Designing a nanobody against VapD

The target was the endoribonuclease VapD from Pseudomonadota, and the sequence used may represent a single domain of it. The binding site was a mostly helical surface, with a hydrophobic center and charged residues around its rim.

Target sequence: MFAIAFDLVVADTTKNHPKGVAQAYADIRNTLTRFGFEWRQGSLYTTDKDDLANLFAAIMALKALPWFPASVRDIRAFKIEHWSDFTTLVKN

Starting nanobody (VHH) sequence: QLQLVESGGGLVQAGGSMRLSCAASGSIIGYVMGWHRQAPGKQRELVAAIYDGNTHYDDSVKGRFTISRDNTKNTVYLQMNSLKVEDTAVYYCARKDLEEPYKKYWGQGTQVTVSS

Predicted starting complex, target first:
């Protein structure tokens, strides 16, 4: 399972994206969904695909968004064995 | 229909070098081009990928293999140096579209055999 985590600089994203920060996050989601990544929370996406070529292509697709290189603070990918959602447990 | 034809494989001694070529029947500009390999009884794995001058390598080949391309010839290359017996595999060229990443084209492969 691969994960992608990123941070956008809000000021740079507002400056560089023609339709603002909310649309910037929507564009990232639409892009990563094409490669089988699912949104988990914030700027975290995961995929069950064990495919490094697919991961590389997904990162290149984000780079190809004209506003993204100048607006992202950092972006990292990592391989994970398992993840769990404790939201319901903690909130109830 | 896009065709990808690999060439340059063969027999080489460990420590040797070899260069593979992948000729595409259409443009490689704007696509992710990659080399994969499959050893007997193993899954096909990415070796190297290139997109618009950006490259990525599997850790097992980093520093030994170099992917490159010639856009005017629609050709992708894999320079393999310091070859090891474990590099023995069929090497496949692939093209992937960023907009439709489920569309992937494969060549027929070229055998690389590294003898000790």
């Amino acid at each position: 399972m691969f994960a992608i985590a990123f941070d956008l600089v809000v000021a740079d994203t507002t400056k560089n994206h023609p339709k603002g920060v909310a649309q910037a996050y929507a564009d990232i989601r639409n892009t990563l969904t094409r490669f089988g990544f699912e949104w988990r929370q914030g700027s975290l996406y995961t995929t069950d695909k064990d495919d490094l070529a697919n991961l590389f292509a997904a990162i290149m697709a984000l780079k190809a968004l004209p506003w993204f290189p100048a607006s992202v603070r950092d972006i990292r990918a990592f391989k994970i064995e398992h993840w769990s959602d404790f939201t319901t447990l903690v909130k109830n | 229909q896009l065709q990808l034809v690999e060439s340059g494989g063969g027999l080489v001694q460990a420590g040797g070098s070899m260069r593979l070529s992948c000729a595409a029947s259409g443009s490689i500009i704007g696509y992710v081009m990659g080399w994969h390999r499959q050893a007997p009884g193993k899954q096909r794995e990415l070796v190297a990928a290139i997109y618009d001058g950006n490259t990525h390598y599997d850790d097992s080949v980093k520093g030994r293999f170099t992917i490159s391309r010639d856009n005017t010839k629609n050709t992708v290359y894999l320079q393999m140096n310091s070859l090891k017996v474990e590099d023995t595999a069929v090497y496949y060229c692939a093209r992937k579209d960023l907009e439709e990443p489920y569309k992937k084209y494969w060549g027929q492969g070229t055998q690389v055999t590294v003898s000790s």

Residues are numbered sequentially along each chain, not by an antibody scheme. All structures were computed, and each ranking is a prediction drawn from the modeled interface, not a measurement.

In the starting design, target F56 was surrounded by binder V32 from CDR1 and by A49, Y51 and H56 from CDR2. Binder L46, in the framework, lay against target L52 and A53, while binder N54 touched target M60 and hydrogen bonded to target K63. From CDR3, L98 rested on target A57, M60 and A61, E99 formed a salt bridge with target R34, and P101 lay against target R34 and F35. Each candidate was made from the current lead, the best design up to that point, and compared with it.

1. The change L98F, in CDR3, ranked far lower than the starting design. Leucine had fitted against target A57, M60 and A61 while its backbone hydrogen bonded to target R34. With phenylalanine the nanobody could not be placed reliably, so its new contacts were unknown. Both side chains are hydrophobic, which suggested that the trouble lay in the size or flat shape of the ring.

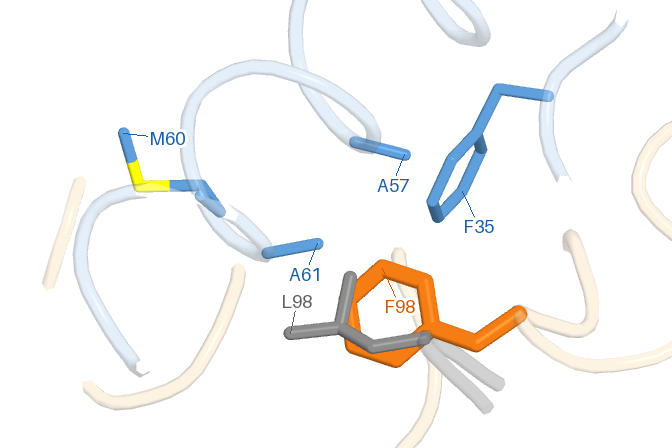
Close-up of L98F beside target F35, A57, M60 and A61, with the old side chain gray, the new one orange and the target's residues blue. The close-ups each come from a single predicted structure, whose polar contacts are dashed; a bond that most other predictions lack is treated as absent in the text.

2. Combining V32F in CDR1 with Y51R in CDR2 gave a candidate that ranked far lower. Valine had touched target F56 and A57, and tyrosine had covered target F56 and M60, but no dependable binding arrangement emerged for their replacements. Arginine may have been costly because it brought a charge to a nonpolar patch, although its effect could not be separated from that of the added bulk at position 32.

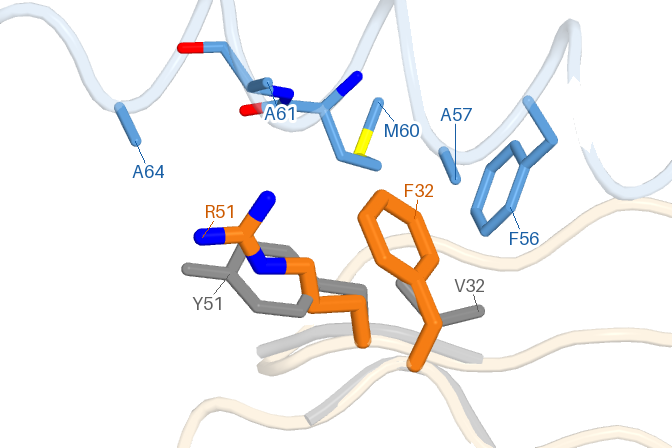
V32F and Y51R laid onto the earlier design's pose, near target F56, A57, M60, A61 and A64.

3. The candidate carrying Y51Q and L98H ranked far lower, and the starting design remained the current lead. Both original side chains had leaned on target M60, and without them the position of the nanobody became uncertain. Glutamine and histidine have polar groups that are costly to bury without hydrogen-bond partners. That was a plausible cause, though neither change was tested alone.

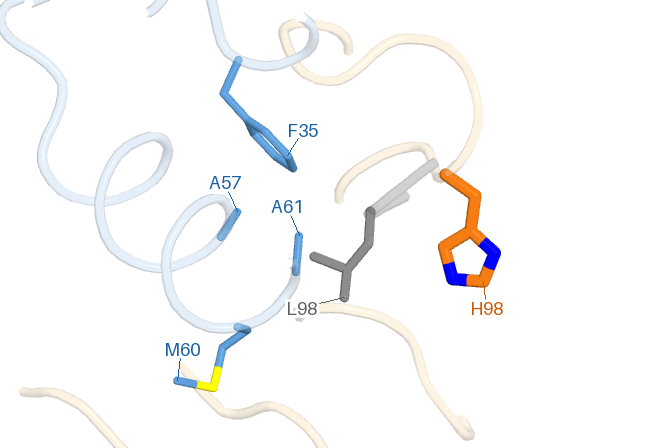
L98H superimposed on the earlier design's pose, with target F35, A57, M60 and A61.

4. With H56M in CDR2, the design ranked higher and became the current lead. Methionine lay against target L52 and F56, just as histidine had. Since the partners were the same, the gain probably came from a better match to them: a flexible, nonpolar chain can mold itself to leucine and phenylalanine without burying polar ring nitrogens. All later candidates were built from a lead carrying M56.

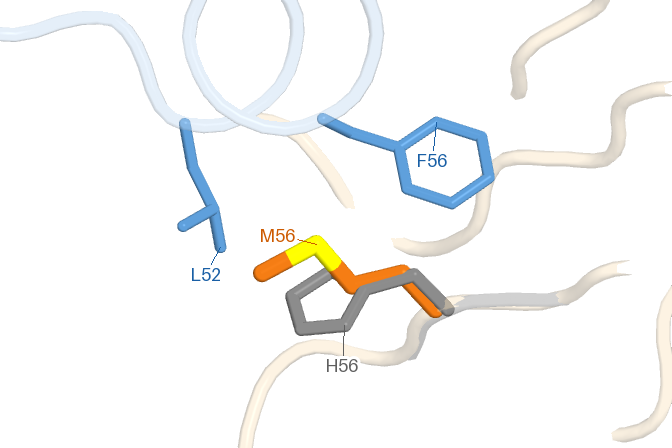
H56M next to target L52 and F56.

5. Changing CDR3 by D97S left the ranking about where it was, and the change was not kept. Neither aspartate nor serine made a lasting contact with the target. Although it neighbored binder L98, this position apparently added little to the interface.

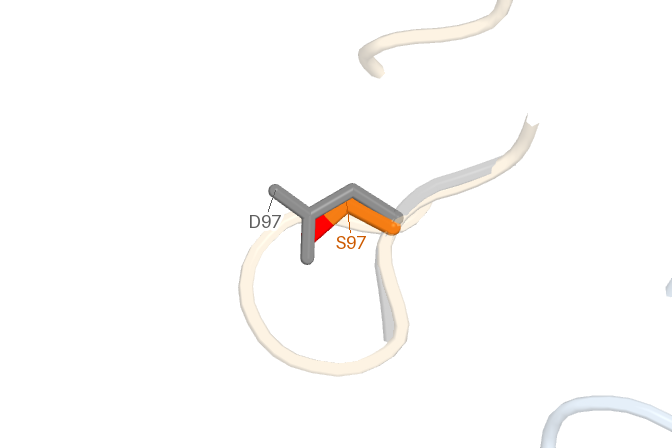
D97S, with no target residue near enough to be drawn.

6. The CDR2 pair T55N and M56G ranked far lower than the current lead. Threonine had only grazed target F56, whereas methionine had sat against both L52 and F56 of the target. The new complex could not be modeled with confidence. Glycine removes the side chain and loosens the backbone, making M56G the likelier cause, but a contribution from T55N could not be excluded.

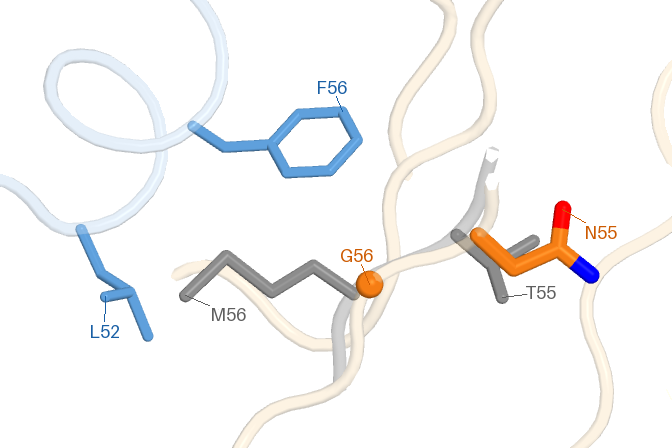
T55N and M56G beside target L52 and F56.

7. Together, N54L in CDR2 and L98I in CDR3 ranked far lower. Binder L54 touched target M60 and K63 but could not make asparagine's hydrogen bond to K63. Binder I98 kept the backbone hydrogen bond to target R34 and the contacts with M60 and A61, yet lost target A57. A new backbone hydrogen bond from binder E99 to target R34 did not compensate. The missing polar bond, the different branching of isoleucine, or both may have caused the drop.

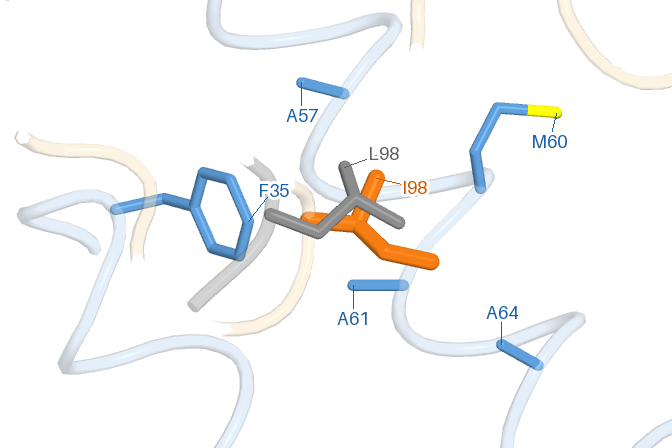
L98I among target F35, A57, M60, A61 and A64.

8. The CDR1 change V32Y ranked about level with the current lead, so valine stayed. Tyrosine met the same target residues, F56 and A57. There was evidently room for an aromatic ring here, which cast more suspicion on Y51R in candidate 2, although tyrosine was an imperfect stand-in for phenylalanine.

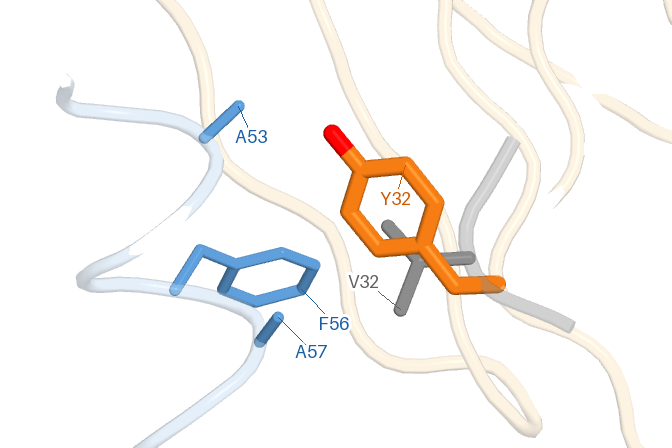
V32Y near target A53, F56 and A57.

9. Y51F, in CDR2, made no clear difference to the ranking and was set aside. Phenylalanine preserved the contacts with target F56 and M60, and elsewhere binder E99 gained a backbone hydrogen bond to target R34. The tyrosine hydroxyl therefore seemed dispensable, with the ring doing the useful work.

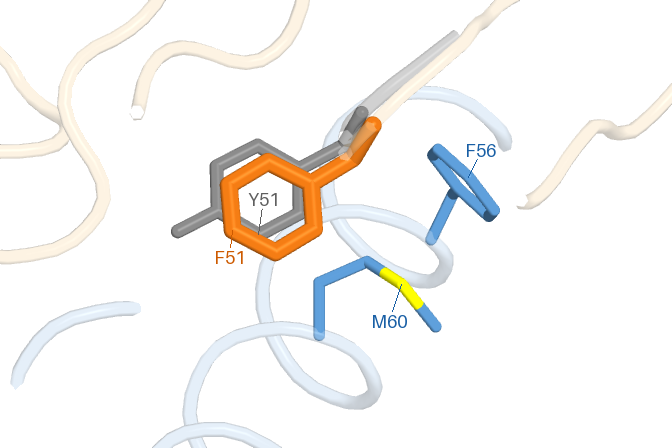
Y51F beside target F56 and M60.

10. The candidate with E99I in CDR3 ranked about the same, and glutamate was retained. The salt bridge to target R34 disappeared, while isoleucine hydrogen bonded to that arginine through its backbone. The new bond may have offset the loss, or the salt bridge may have been worth little, as often happens when water competes for the charges.

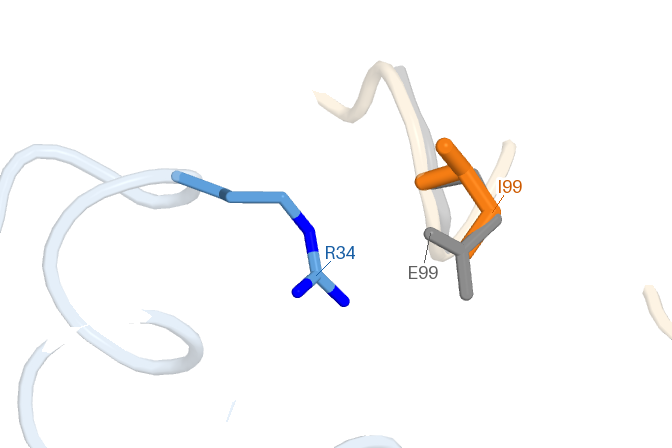
E99I next to target R34.

11. V32I ranked lower than the current lead. Isoleucine still touched target F56 and A57, so the contacts did not explain the result. Size alone was an unlikely reason, because the larger tyrosine had been tolerated. The particular shape of isoleucine may have fitted less comfortably.

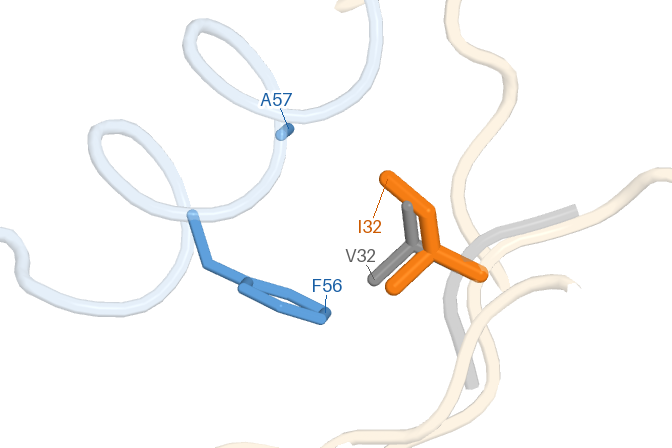
V32I with target F56 and A57.

12. After the CDR3 change K96L, the ranking was essentially unchanged, and the current lead stood. Lysine had only brushed target N54 and A57. Leucine settled more firmly against target A57, but binder V32 lost its own contact with that residue. One contact seemed to have been traded for another.

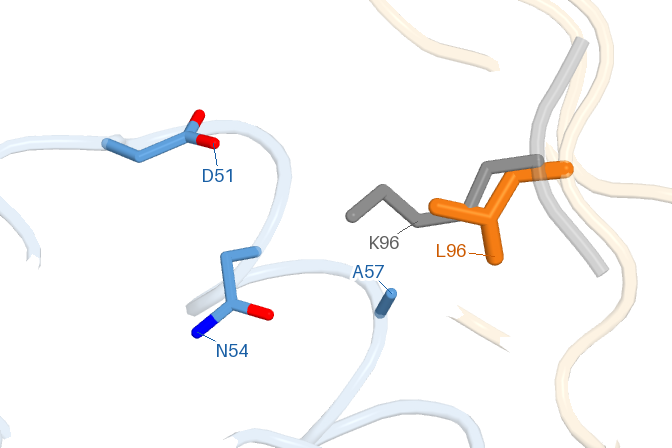
K96L near target D51, N54 and A57.

13. K104T, also in CDR3, ranked on a par with the current lead and was not adopted. Lysine had made only marginal contact with target D51, and threonine had no persistent target partner. Despite their opposite charges, the lysine and aspartate had apparently contributed little as a pair.

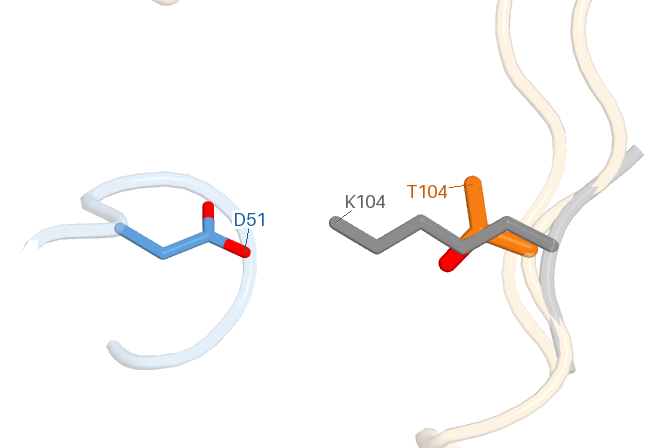
K104T beside target D51.

14. The CDR3 changes Y102E and K104R ranked higher, and both passed into the current lead. Tyrosine had made no stable target contact, but binder E102 formed a salt bridge with target K49. Binder R104 formed another with target D51, perhaps because arginine's long reach and broad charged group suited the gap better than lysine did. Binder K96 also settled against target N54, and binder E99 gained a backbone hydrogen bond to target R34. Better charge pairing at the rim was a reasonable explanation, though neither change could be credited alone.

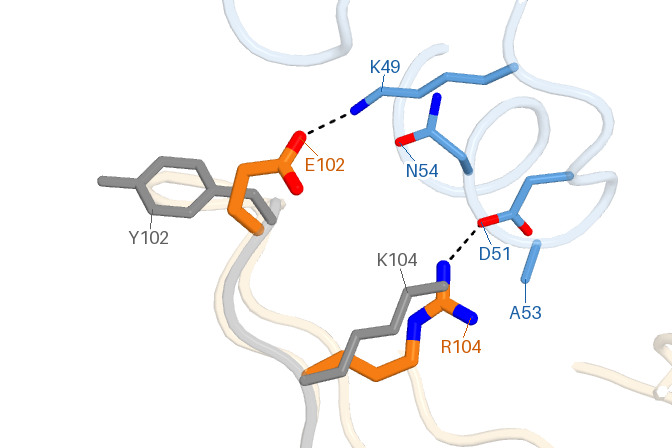
Y102E and K104R with target K49, D51, A53 and N54.

15. Pairing N54Y in CDR2 with E99Y in CDR3 produced a candidate that ranked lower. Binder Y54 still lay against target M60 and K63 but lost the hydrogen bond to K63. Binder Y99 kept the backbone bond to target R34 but lost the salt bridge. Since E99I had given up that bridge without clear cost, position 54 was the stronger suspect, although a bulky ring at 99 might also have hurt.

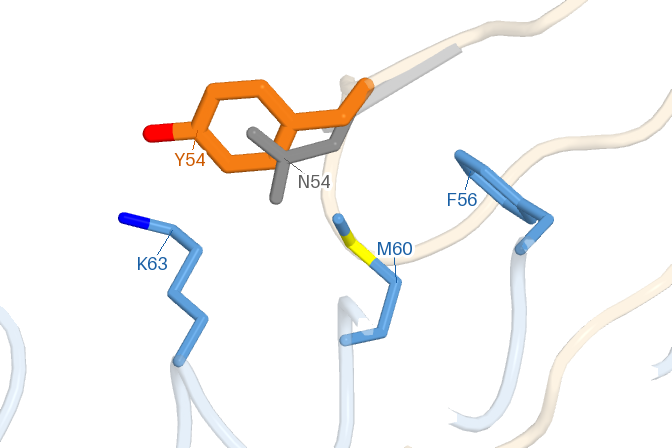
N54Y near target F56, M60 and K63.

16. K96I ranked higher and was carried forward. Lysine had been lying against target N54 and A57, whereas isoleucine met target A53, and binder E99 lost its backbone hydrogen bond to target R34. Simply replacing a charge with a hydrophobic group seemed insufficient, because K96L had brought no gain. Isoleucine branches closer to the backbone and may have fitted the small alanine better. However, leucine had been tested before E102 and R104 arrived, so the surroundings could also have mattered.

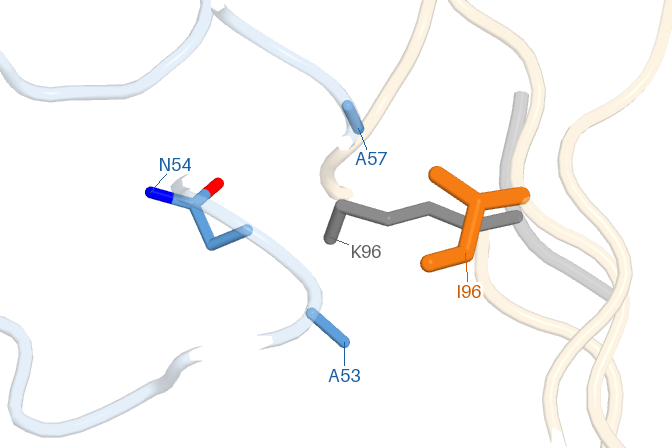
K96I beside target A53, N54 and A57.

The best design overall was candidate 16, which carried H56M, K96I, Y102E and K104R. It ranked far higher than the starting nanobody, and its interface was predicted with confidence.

Final sequence: QLQLVESGGGLVQAGGSMRLSCAASGSIIGYVMGWHRQAPGKQRELVAAIYDGNTMYDDSVKGRFTISRDNTKNTVYLQMNSLKVEDTAVYYCARIDLEEPEKRYWGQGTQVTVSS

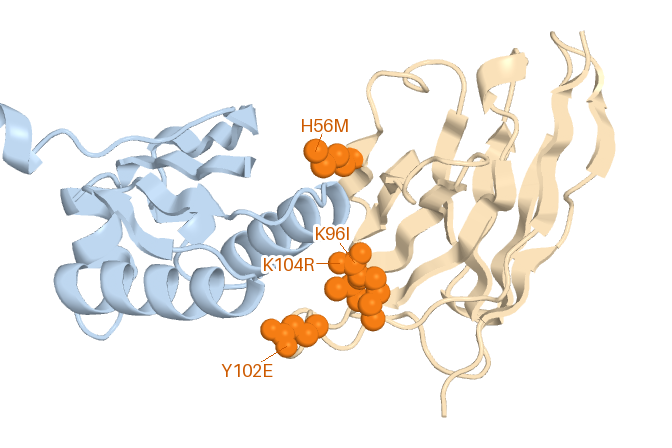
The whole final complex, with the target pale blue, the binder pale orange and the side chains that differ from the start shown as orange spheres.

The predictions favored a binder that covered the target's hydrophobic helical face with well-fitted nonpolar side chains. Around target L52, F56 and M60, that meant methionine at binder position 56 and an aromatic ring at 51, either tyrosine or phenylalanine. Binder L46 and A49 also lay on this face but were never varied. Position 32 accepted valine or tyrosine. In CDR3, the preferred residues were leucine at 98, against target F35, A57, M60 and A61, and isoleucine at 96, against target A53, with the unchanged P101 covering target R34 and F35.

At the rim, the predictions favored polar partners: binder N54 for target K63, and binder R104, introduced together with E102, for target D51. Of those two introduced residues, only R104 still showed a salt bridge in the final model. Binder positions 97 and 99 each tolerated the single change tried there.

For predicted binding, the single changes to avoid were phenylalanine at 98 and isoleucine at 32. Paired changes also argued, less directly, against arginine or glutamine at 51, histidine or isoleucine at 98, glycine at 56, and replacements at 54 that gave up the hydrogen bond to target K63.